The target is nucleoside 2-deoxyribosyltransferase from Aquisalimonas.

Target sequence: MRCYFAGALFNLAEKRFNRELTDAVRARYPGVEFILPQERAAQFLHLEDWSARMFADCIAMIDASDVVVTILDGPDADSGTSLELGYAYARGMPIIGIRTDFRGSEDRGLNLMLANVCTTLLLEPLDDLGALADQVADALRALPAEG

Starting minibinder: SLEEEVAEELRELIPELIERARENDDPAQDVELEFYFNLKQRADQLSAEMRKELIEEVEAAAEEYEEEREEAAQ

Every structure and every change in binding described here is a prediction, and none has been measured.

## Round 1: Y36Q

Does Y36Q tend to improve or spoil predicted binding?

Result: It tends to spoil it, so the starting design remains the parent sequence, the best so far.

Y36, in the binder's second helix, rests against the target's A42. Glutamine still reaches that alanine, but probably covers it less well than a broad aromatic ring. The binder's I55 also loses touch with target H46.

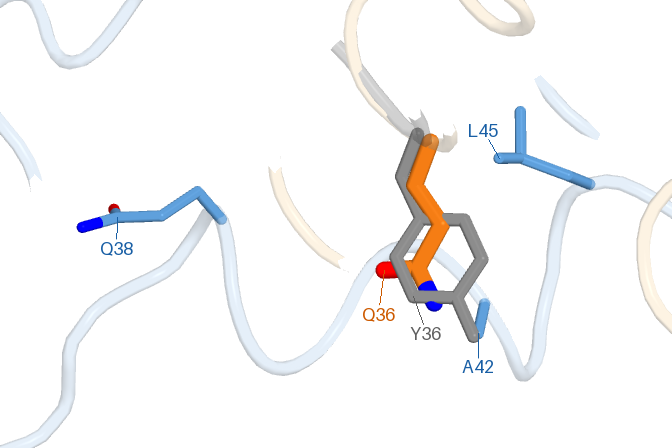
Y36Q near target Q38, A42 and L45, with the old side chain in gray, the new one in orange and target residues in blue. Here and below, any dashes link polar atoms that lie close in one sampled model; a bond that most other predictions lack is treated as absent in the text.

## Round 2: A48E

Would the A48E variant be expected to bind more weakly or more strongly than the parent sequence?

Result: Much more weakly, most likely, and the swap is dropped.

This alanine in the binder's third helix sits against a target loop residue that shares its number, E48. With glutamate in its place, no reliable complex emerges. A larger, negative side chain facing another negative one is a plausible cause.

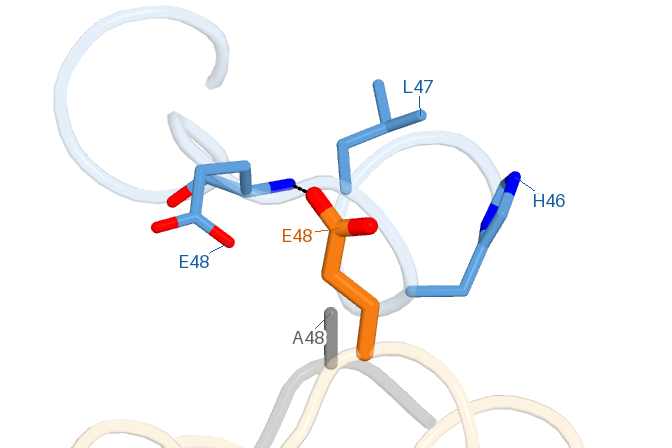
A48E beside target H46, L47 and E48.

## Round 3: D30V+L39I+A48H

Does D30V+L39I+A48H leave predicted affinity intact?

Result: No, it drops sharply, and the parent sequence stays.

In the parent, D30 forms a salt bridge with target R19, L39 leans on target L45, and A48 meets target E48. The variant has no dependable docking position. It removes a charge, reshapes a hydrophobic contact and enlarges a small residue all at once, so blame cannot be assigned.

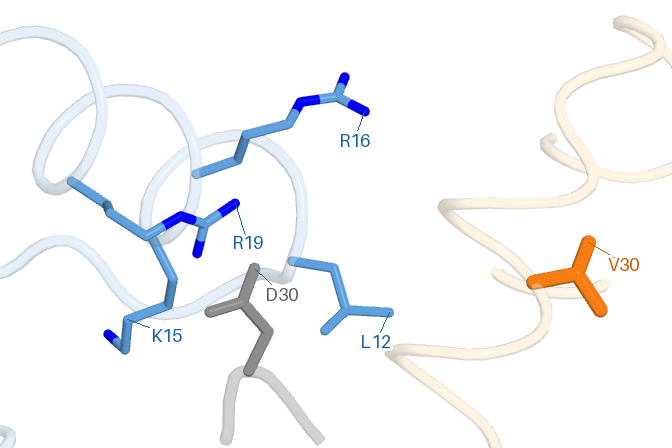
D30V, laid onto the parent's pose, near target L12, K15, R16 and R19.

## Round 4: L33E

What happens to modelled binding with L33E?

Result: It decreases, and leucine stays.

From the second helix, L33 lies against the target's K15, Q38 and E39. Glutamate keeps touching K15 and E39 but loses Q38, and its charge ends up close to that of E39. Repulsion probably outweighs any benefit from the nearby lysine.

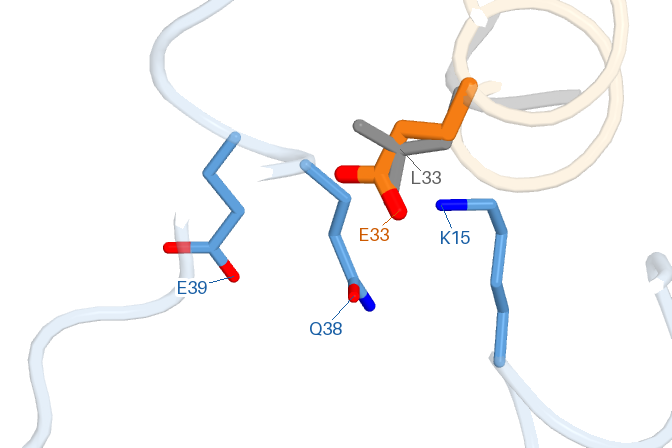
L33E among target K15, Q38 and E39.

## Round 5: N38H

How does the N38H variant compare with the parent sequence?

Result: It is predicted to bind more tightly and becomes the new parent.

The binder's N38, in the second helix, has no steady partner, and histidine only grazes target L12. Meanwhile, the binder's E34 loses its contact with target N11 and its hydrogen bond to the L12 backbone. These contacts do not explain the gain.

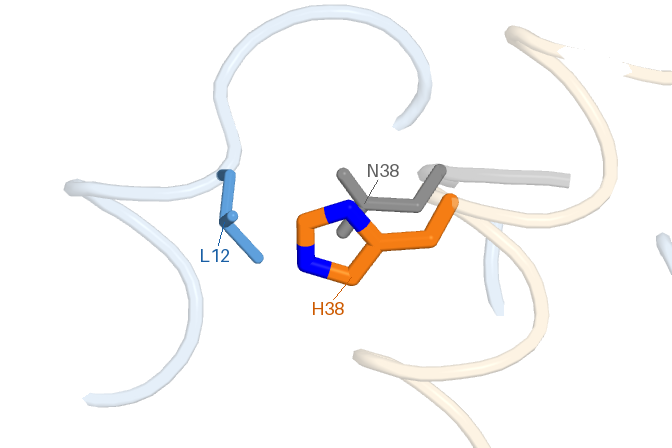
N38H next to target L12.

## Round 6: F37Y

Would F37Y be a step backward?

Result: Yes, predicted binding worsens, and the swap is set aside.

The binder's F37 nestles against target F10 and L12. Tyrosine keeps F10 but loses L12, although the binder's E34 regains its hydrogen bond to the L12 backbone. In this parent, the added hydroxyl may shift the ring away from useful hydrophobic contact.

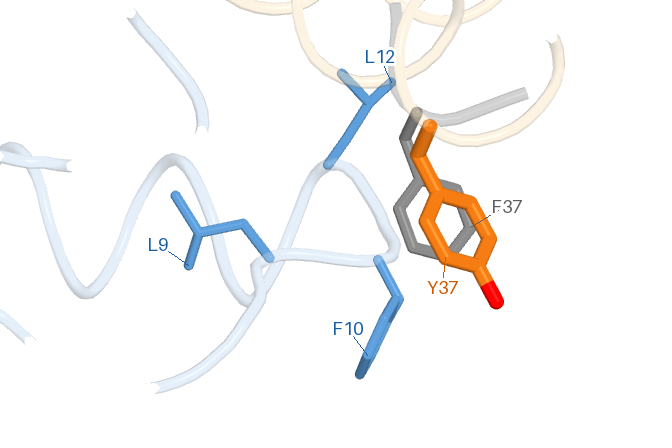
F37Y with target L9, F10 and L12.

## Round 7: Y36E

Is Y36E likely to improve or spoil binding?

Result: It is predicted to spoil it badly, so tyrosine stays.

Glutamate keeps the tyrosine's contact with target A42 and even reaches target L45, so lost partners are not the explanation. Both neighbors are nonpolar, and they probably offer a charged group little in return for the water it sheds.

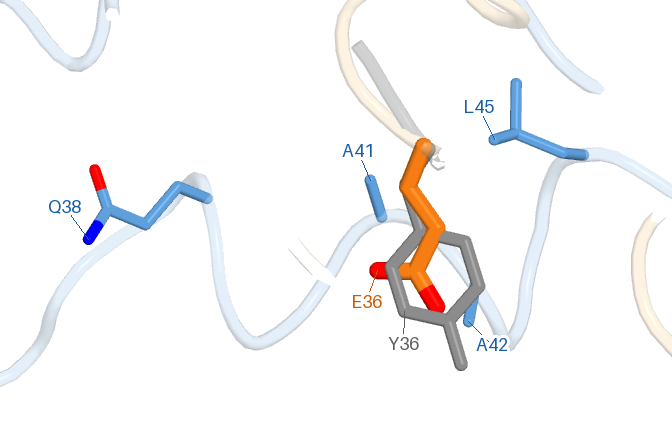
Y36E near target Q38, A41, A42 and L45.

## Round 8: E34V

Would the E34V variant be expected to bind more weakly or more strongly?

Result: More strongly, most likely, and it takes over as the parent sequence.

The binder's E34 lies against target L12 and K15, whereas valine meets L9, N11 and L12. A compact hydrophobic side chain seems to suit this leucine-rich patch.

Other contacts shift too. The binder's L17 reaches target L12, its N24 reaches R16, and its D30 gains a salt bridge with K15, while its K40 slips off W50.

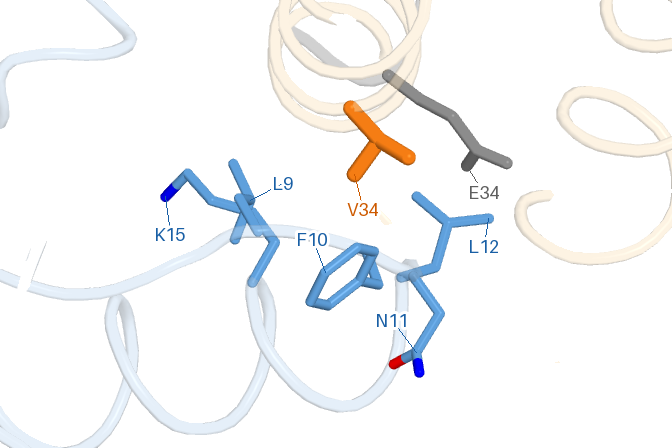
E34V beside target L9, F10, N11, L12 and K15.

## Round 9: D30N

Does D30N leave computed affinity intact?

Result: No, it falls steeply, and aspartate is retained.

D30, in the binder's second helix, now forms salt bridges with target K15 and R19. Asparagine is almost the same shape but neutral, and with it the binder finds no convincing placement. That points to the charge itself as what matters.

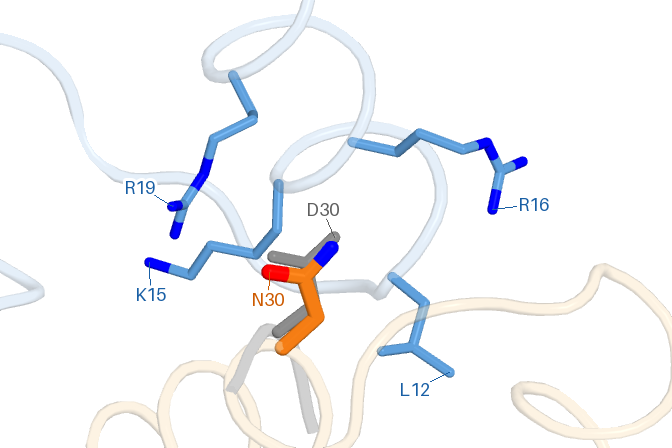
D30N facing target L12, K15, R16 and R19.

## Round 10: F37L

What happens to predicted binding with F37L?

Result: It stays put, and so does the parent sequence.

F37 now sits against the target loop of A8, L9 and F10, and leucine touches the same residues. The binder's L33 gains a backbone hydrogen bond to target Q38 and its Q41 reaches F10, while its V34 loses L9. Hydrophobic bulk appears sufficient here, even without a ring.

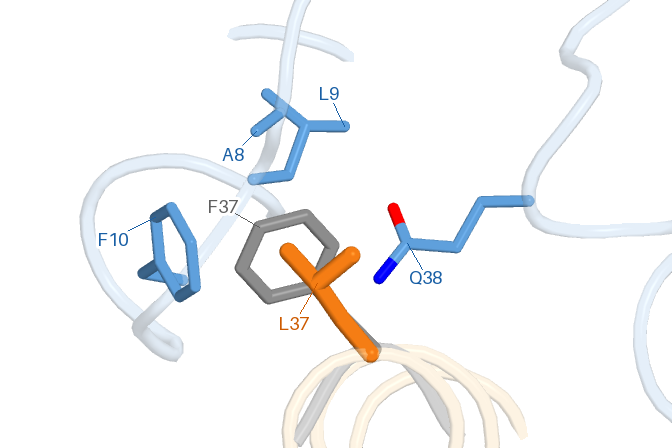
F37L with target A8, L9, F10 and Q38.

## Round 11: Y36R

How does the Y36R variant compare with the parent sequence?

Result: It is predicted to bind far more weakly and is discarded.

Replacing the ring beside target A42 with arginine leaves no trustworthy model of the complex. Neutral, negative and positive replacements have all fared worse than tyrosine, suggesting that this spot prefers a broad, uncharged surface.

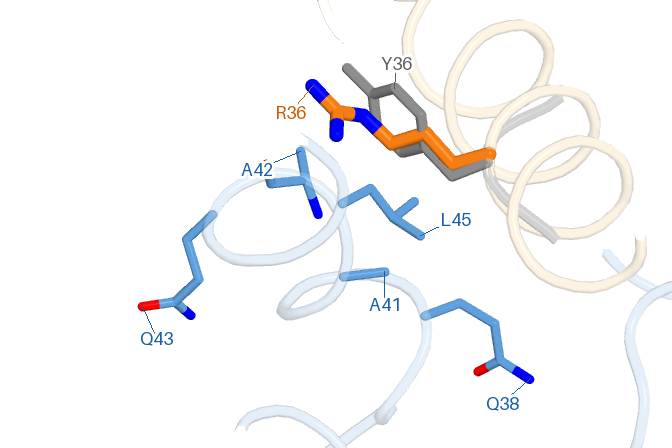
Y36R, laid onto the parent's pose, near target Q38, A41, A42, Q43 and L45.

## Round 12: H38Q

Would H38Q be a step backward?

Result: No, predicted binding more or less stands still, and histidine stays.

In the current parent, the binder's H38 makes a hydrogen bond to the backbone of target F10. Glutamine makes the same bond. Both have polar groups at a similar reach, which may be why they are interchangeable.

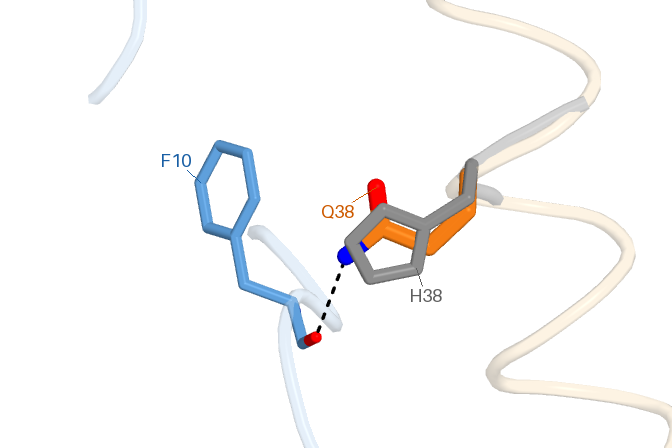
H38Q next to target F10.

## Round 13: N24Q

Does N24Q tend to improve or spoil modelled binding?

Result: It seems to do neither, so the parent sequence is unchanged.

N24, in the binder's first helix, brushes target R16. Glutamine offers the same amide on a slightly longer arm and keeps that contact, so exact length seems unimportant.

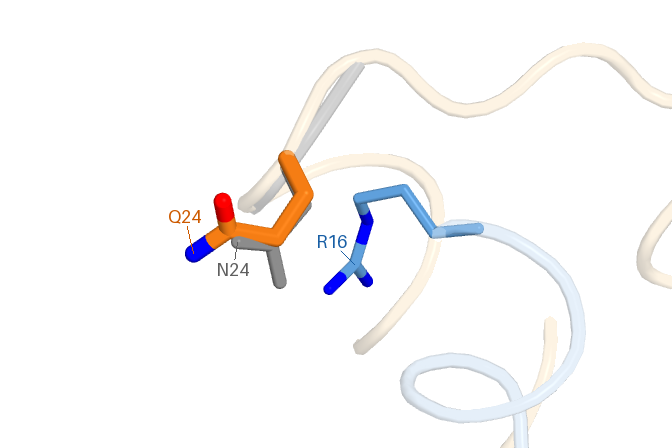
N24Q next to target R16.

## Round 14: N24Q+V34E+A43L

Would the N24Q+V34E+A43L variant be expected to bind more weakly or more strongly?

Result: Far more weakly, most likely, and none of these swaps is kept.

In the parent, N24 meets target R16, V34 meets L9, N11 and L12, and A43 meets W50. The variant does not settle into a credible complex. N24Q was harmless alone, while V34E undoes an earlier gain and A43L may crowd the tryptophan. Their shares of the loss cannot be separated.

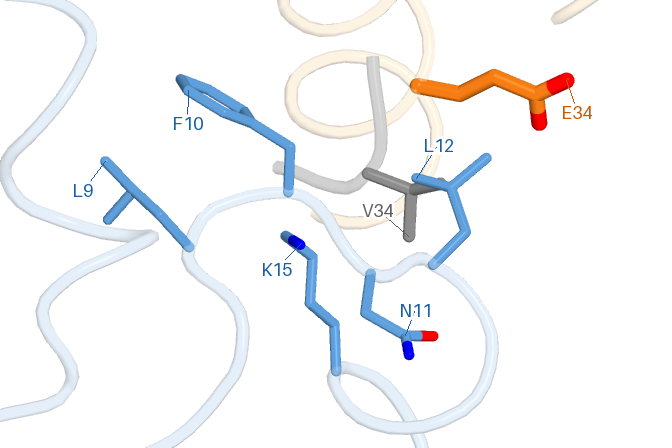
V34E beside target L9, F10, N11, L12 and K15.

## Round 15: R51L

Does R51L leave predicted affinity intact?

Result: No, it drops heavily, and arginine stays.

From the third helix, R51 hydrogen-bonds to the backbone of target L45 and L47 and lies against L45 and W50. Leucine gives no reliable bound arrangement. It could supply hydrophobic contact, but its side chain cannot make the hydrogen bonds that probably secure this loop.

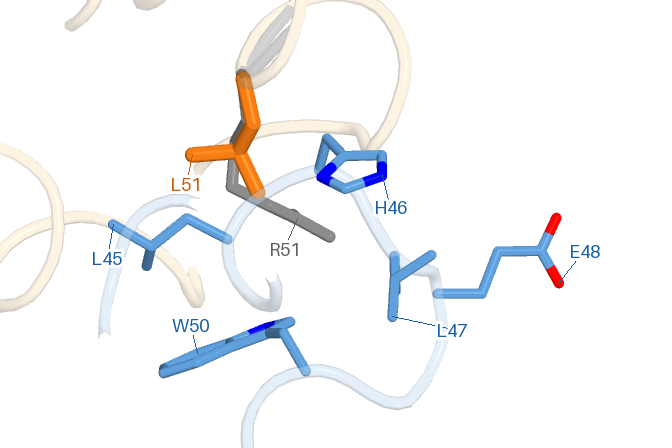
R51L, laid onto the parent's pose, near target L45, H46, L47, E48 and W50.

## Round 16: L33T

What happens to computed binding with L33T?

Result: It increases, and this variant becomes the parent sequence.

Threonine keeps the leucine's partners, target K15, Q38 and E39, while the binder's V34 trades target L9 for K15. The contacts alone say little about the gain. A small, neutral, polar side chain may suit these polar neighbors better than leucine, without the repulsion that glutamate brought.

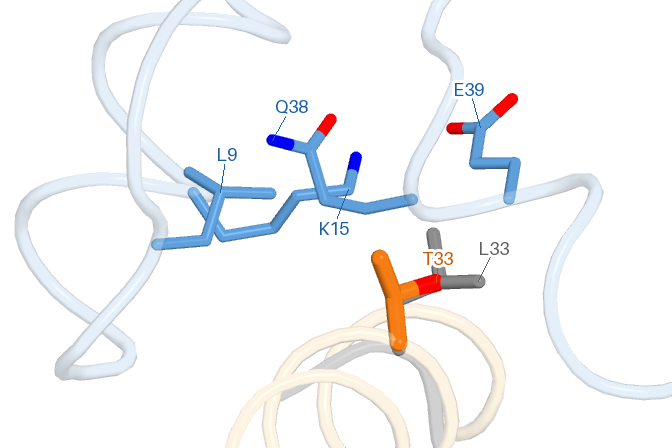
L33T among target L9, K15, Q38 and E39.

## Round 17: E49A

How does the E49A variant compare with the parent sequence?

Result: It is predicted to bind about as well, and the parent is kept.

Position 49, in the binder's third helix, makes no lasting target contact as either glutamate or alanine. That probably explains why removing this charge matters so little.

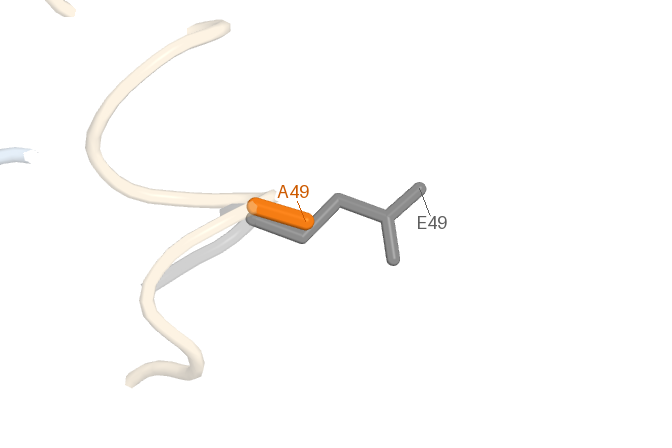
E49A, with no target residue close enough to be drawn.

## Round 18: F37Y+K40M+I55L

Would F37Y+K40M+I55L be a step backward?

Result: No, it is a step forward in predicted binding, and all three swaps enter the parent sequence.

At binder position 37, tyrosine keeps target A8 and F10 and trades L9 for Q38. At 40, methionine keeps the lysine's contacts with target L45 and M54 and adds W50, placing an uncharged chain among hydrophobic neighbors. At 55, leucine keeps target L45 and H46 and adds A42. The binder's T33 also gains a backbone hydrogen bond to target Q38.

No single swap can take the credit. F37Y did worse alone in an earlier parent, so it may depend on its surroundings or simply be carried by the others.

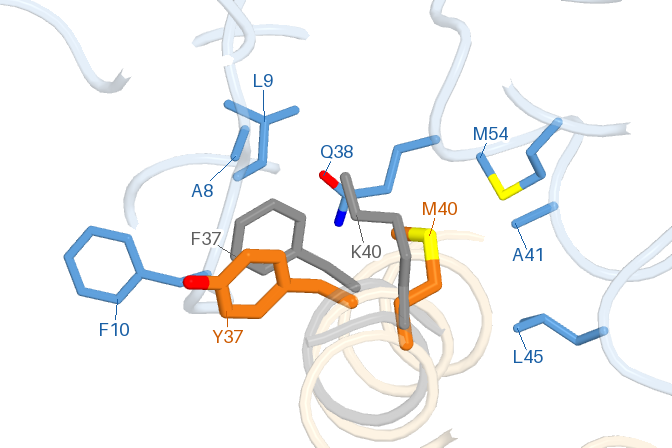
F37Y and K40M with target A8, L9, F10, Q38, A41, L45 and M54.

## Round 19: A21I+D26E+R51F

Does A21I+D26E+R51F tend to improve or spoil predicted binding?

Result: It spoils it severely, and the parent sequence stands.

In the parent, A21 in the first helix lightly touches target L12, D26 in the following loop forms salt bridges with target R16 and R19, and R51 bonds to the backbone of target L45 and L47. The variant cannot be placed with any certainty. Losing the arginine is a natural suspect after R51L, but the other swaps may contribute.

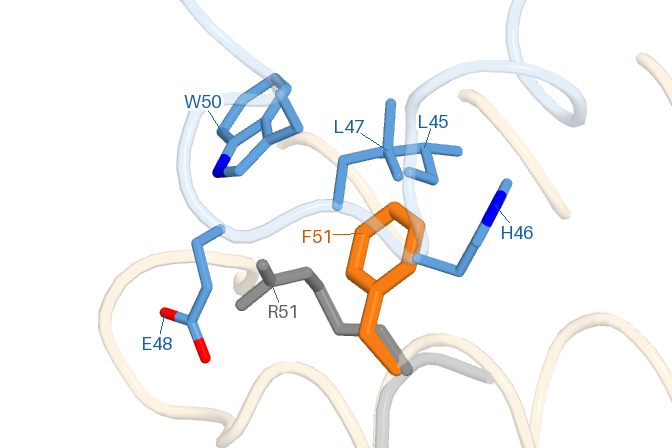
R51F, laid onto the parent's pose, near target L45, H46, L47, E48 and W50.

## What this target wants

The best design comes from round 18 and carries L33T+V34 in place of the original leucine and glutamate, together with F37Y+N38H+K40M+I55L. It is predicted to bind far better than the starting design, with a confidently modelled interface.

Final sequence: SLEEEVAEELRELIPELIERARENDDPAQDVETVFYYHLMQRADQLSAEMRKELLEEVEAAAEEYEEEREEAAQ

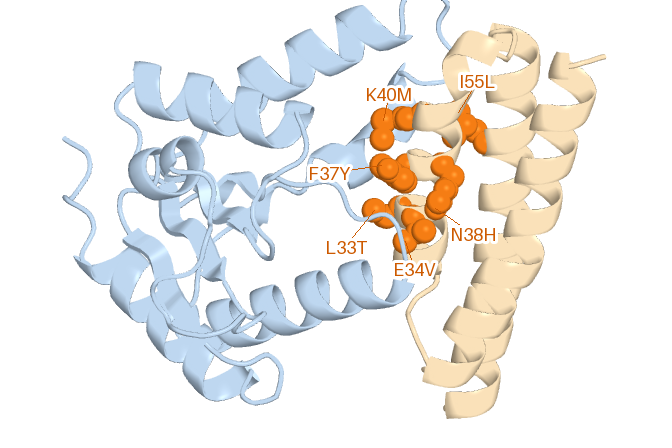
The final complex, with the target in pale blue, the binder in pale orange and side chains that differ from the start as orange spheres.

The predictions favor negative charge facing the target's K15, R16 and R19. The binder's D26 and D30 supply it, and even a neutral look-alike at 30 is costly. At the other end of the interface, they favor keeping the binder's R51 for its hydrogen bonds to the backbone of target L45 and L47, with a small alanine at 48.

In between, the binder's second helix does best with a small neutral residue at 33, valine at 34 against target L12, tyrosine at 36 over target A42, and a large, mostly hydrophobic residue at 37 against target F10. Histidine or glutamine at 38 can bond to the F10 backbone. The binder's L39, M40, A43 and L55 cover the hydrophobic area around target L45, W50 and M54, though none was tested alone. Binder positions 24 and 49 tolerate the swaps tried there.

The predictions argue against acids facing the target's E39 or E48, against polar or charged replacements for the binder's Y36, and against giving up the charge of its D30 or the hydrogen bonds of its R51.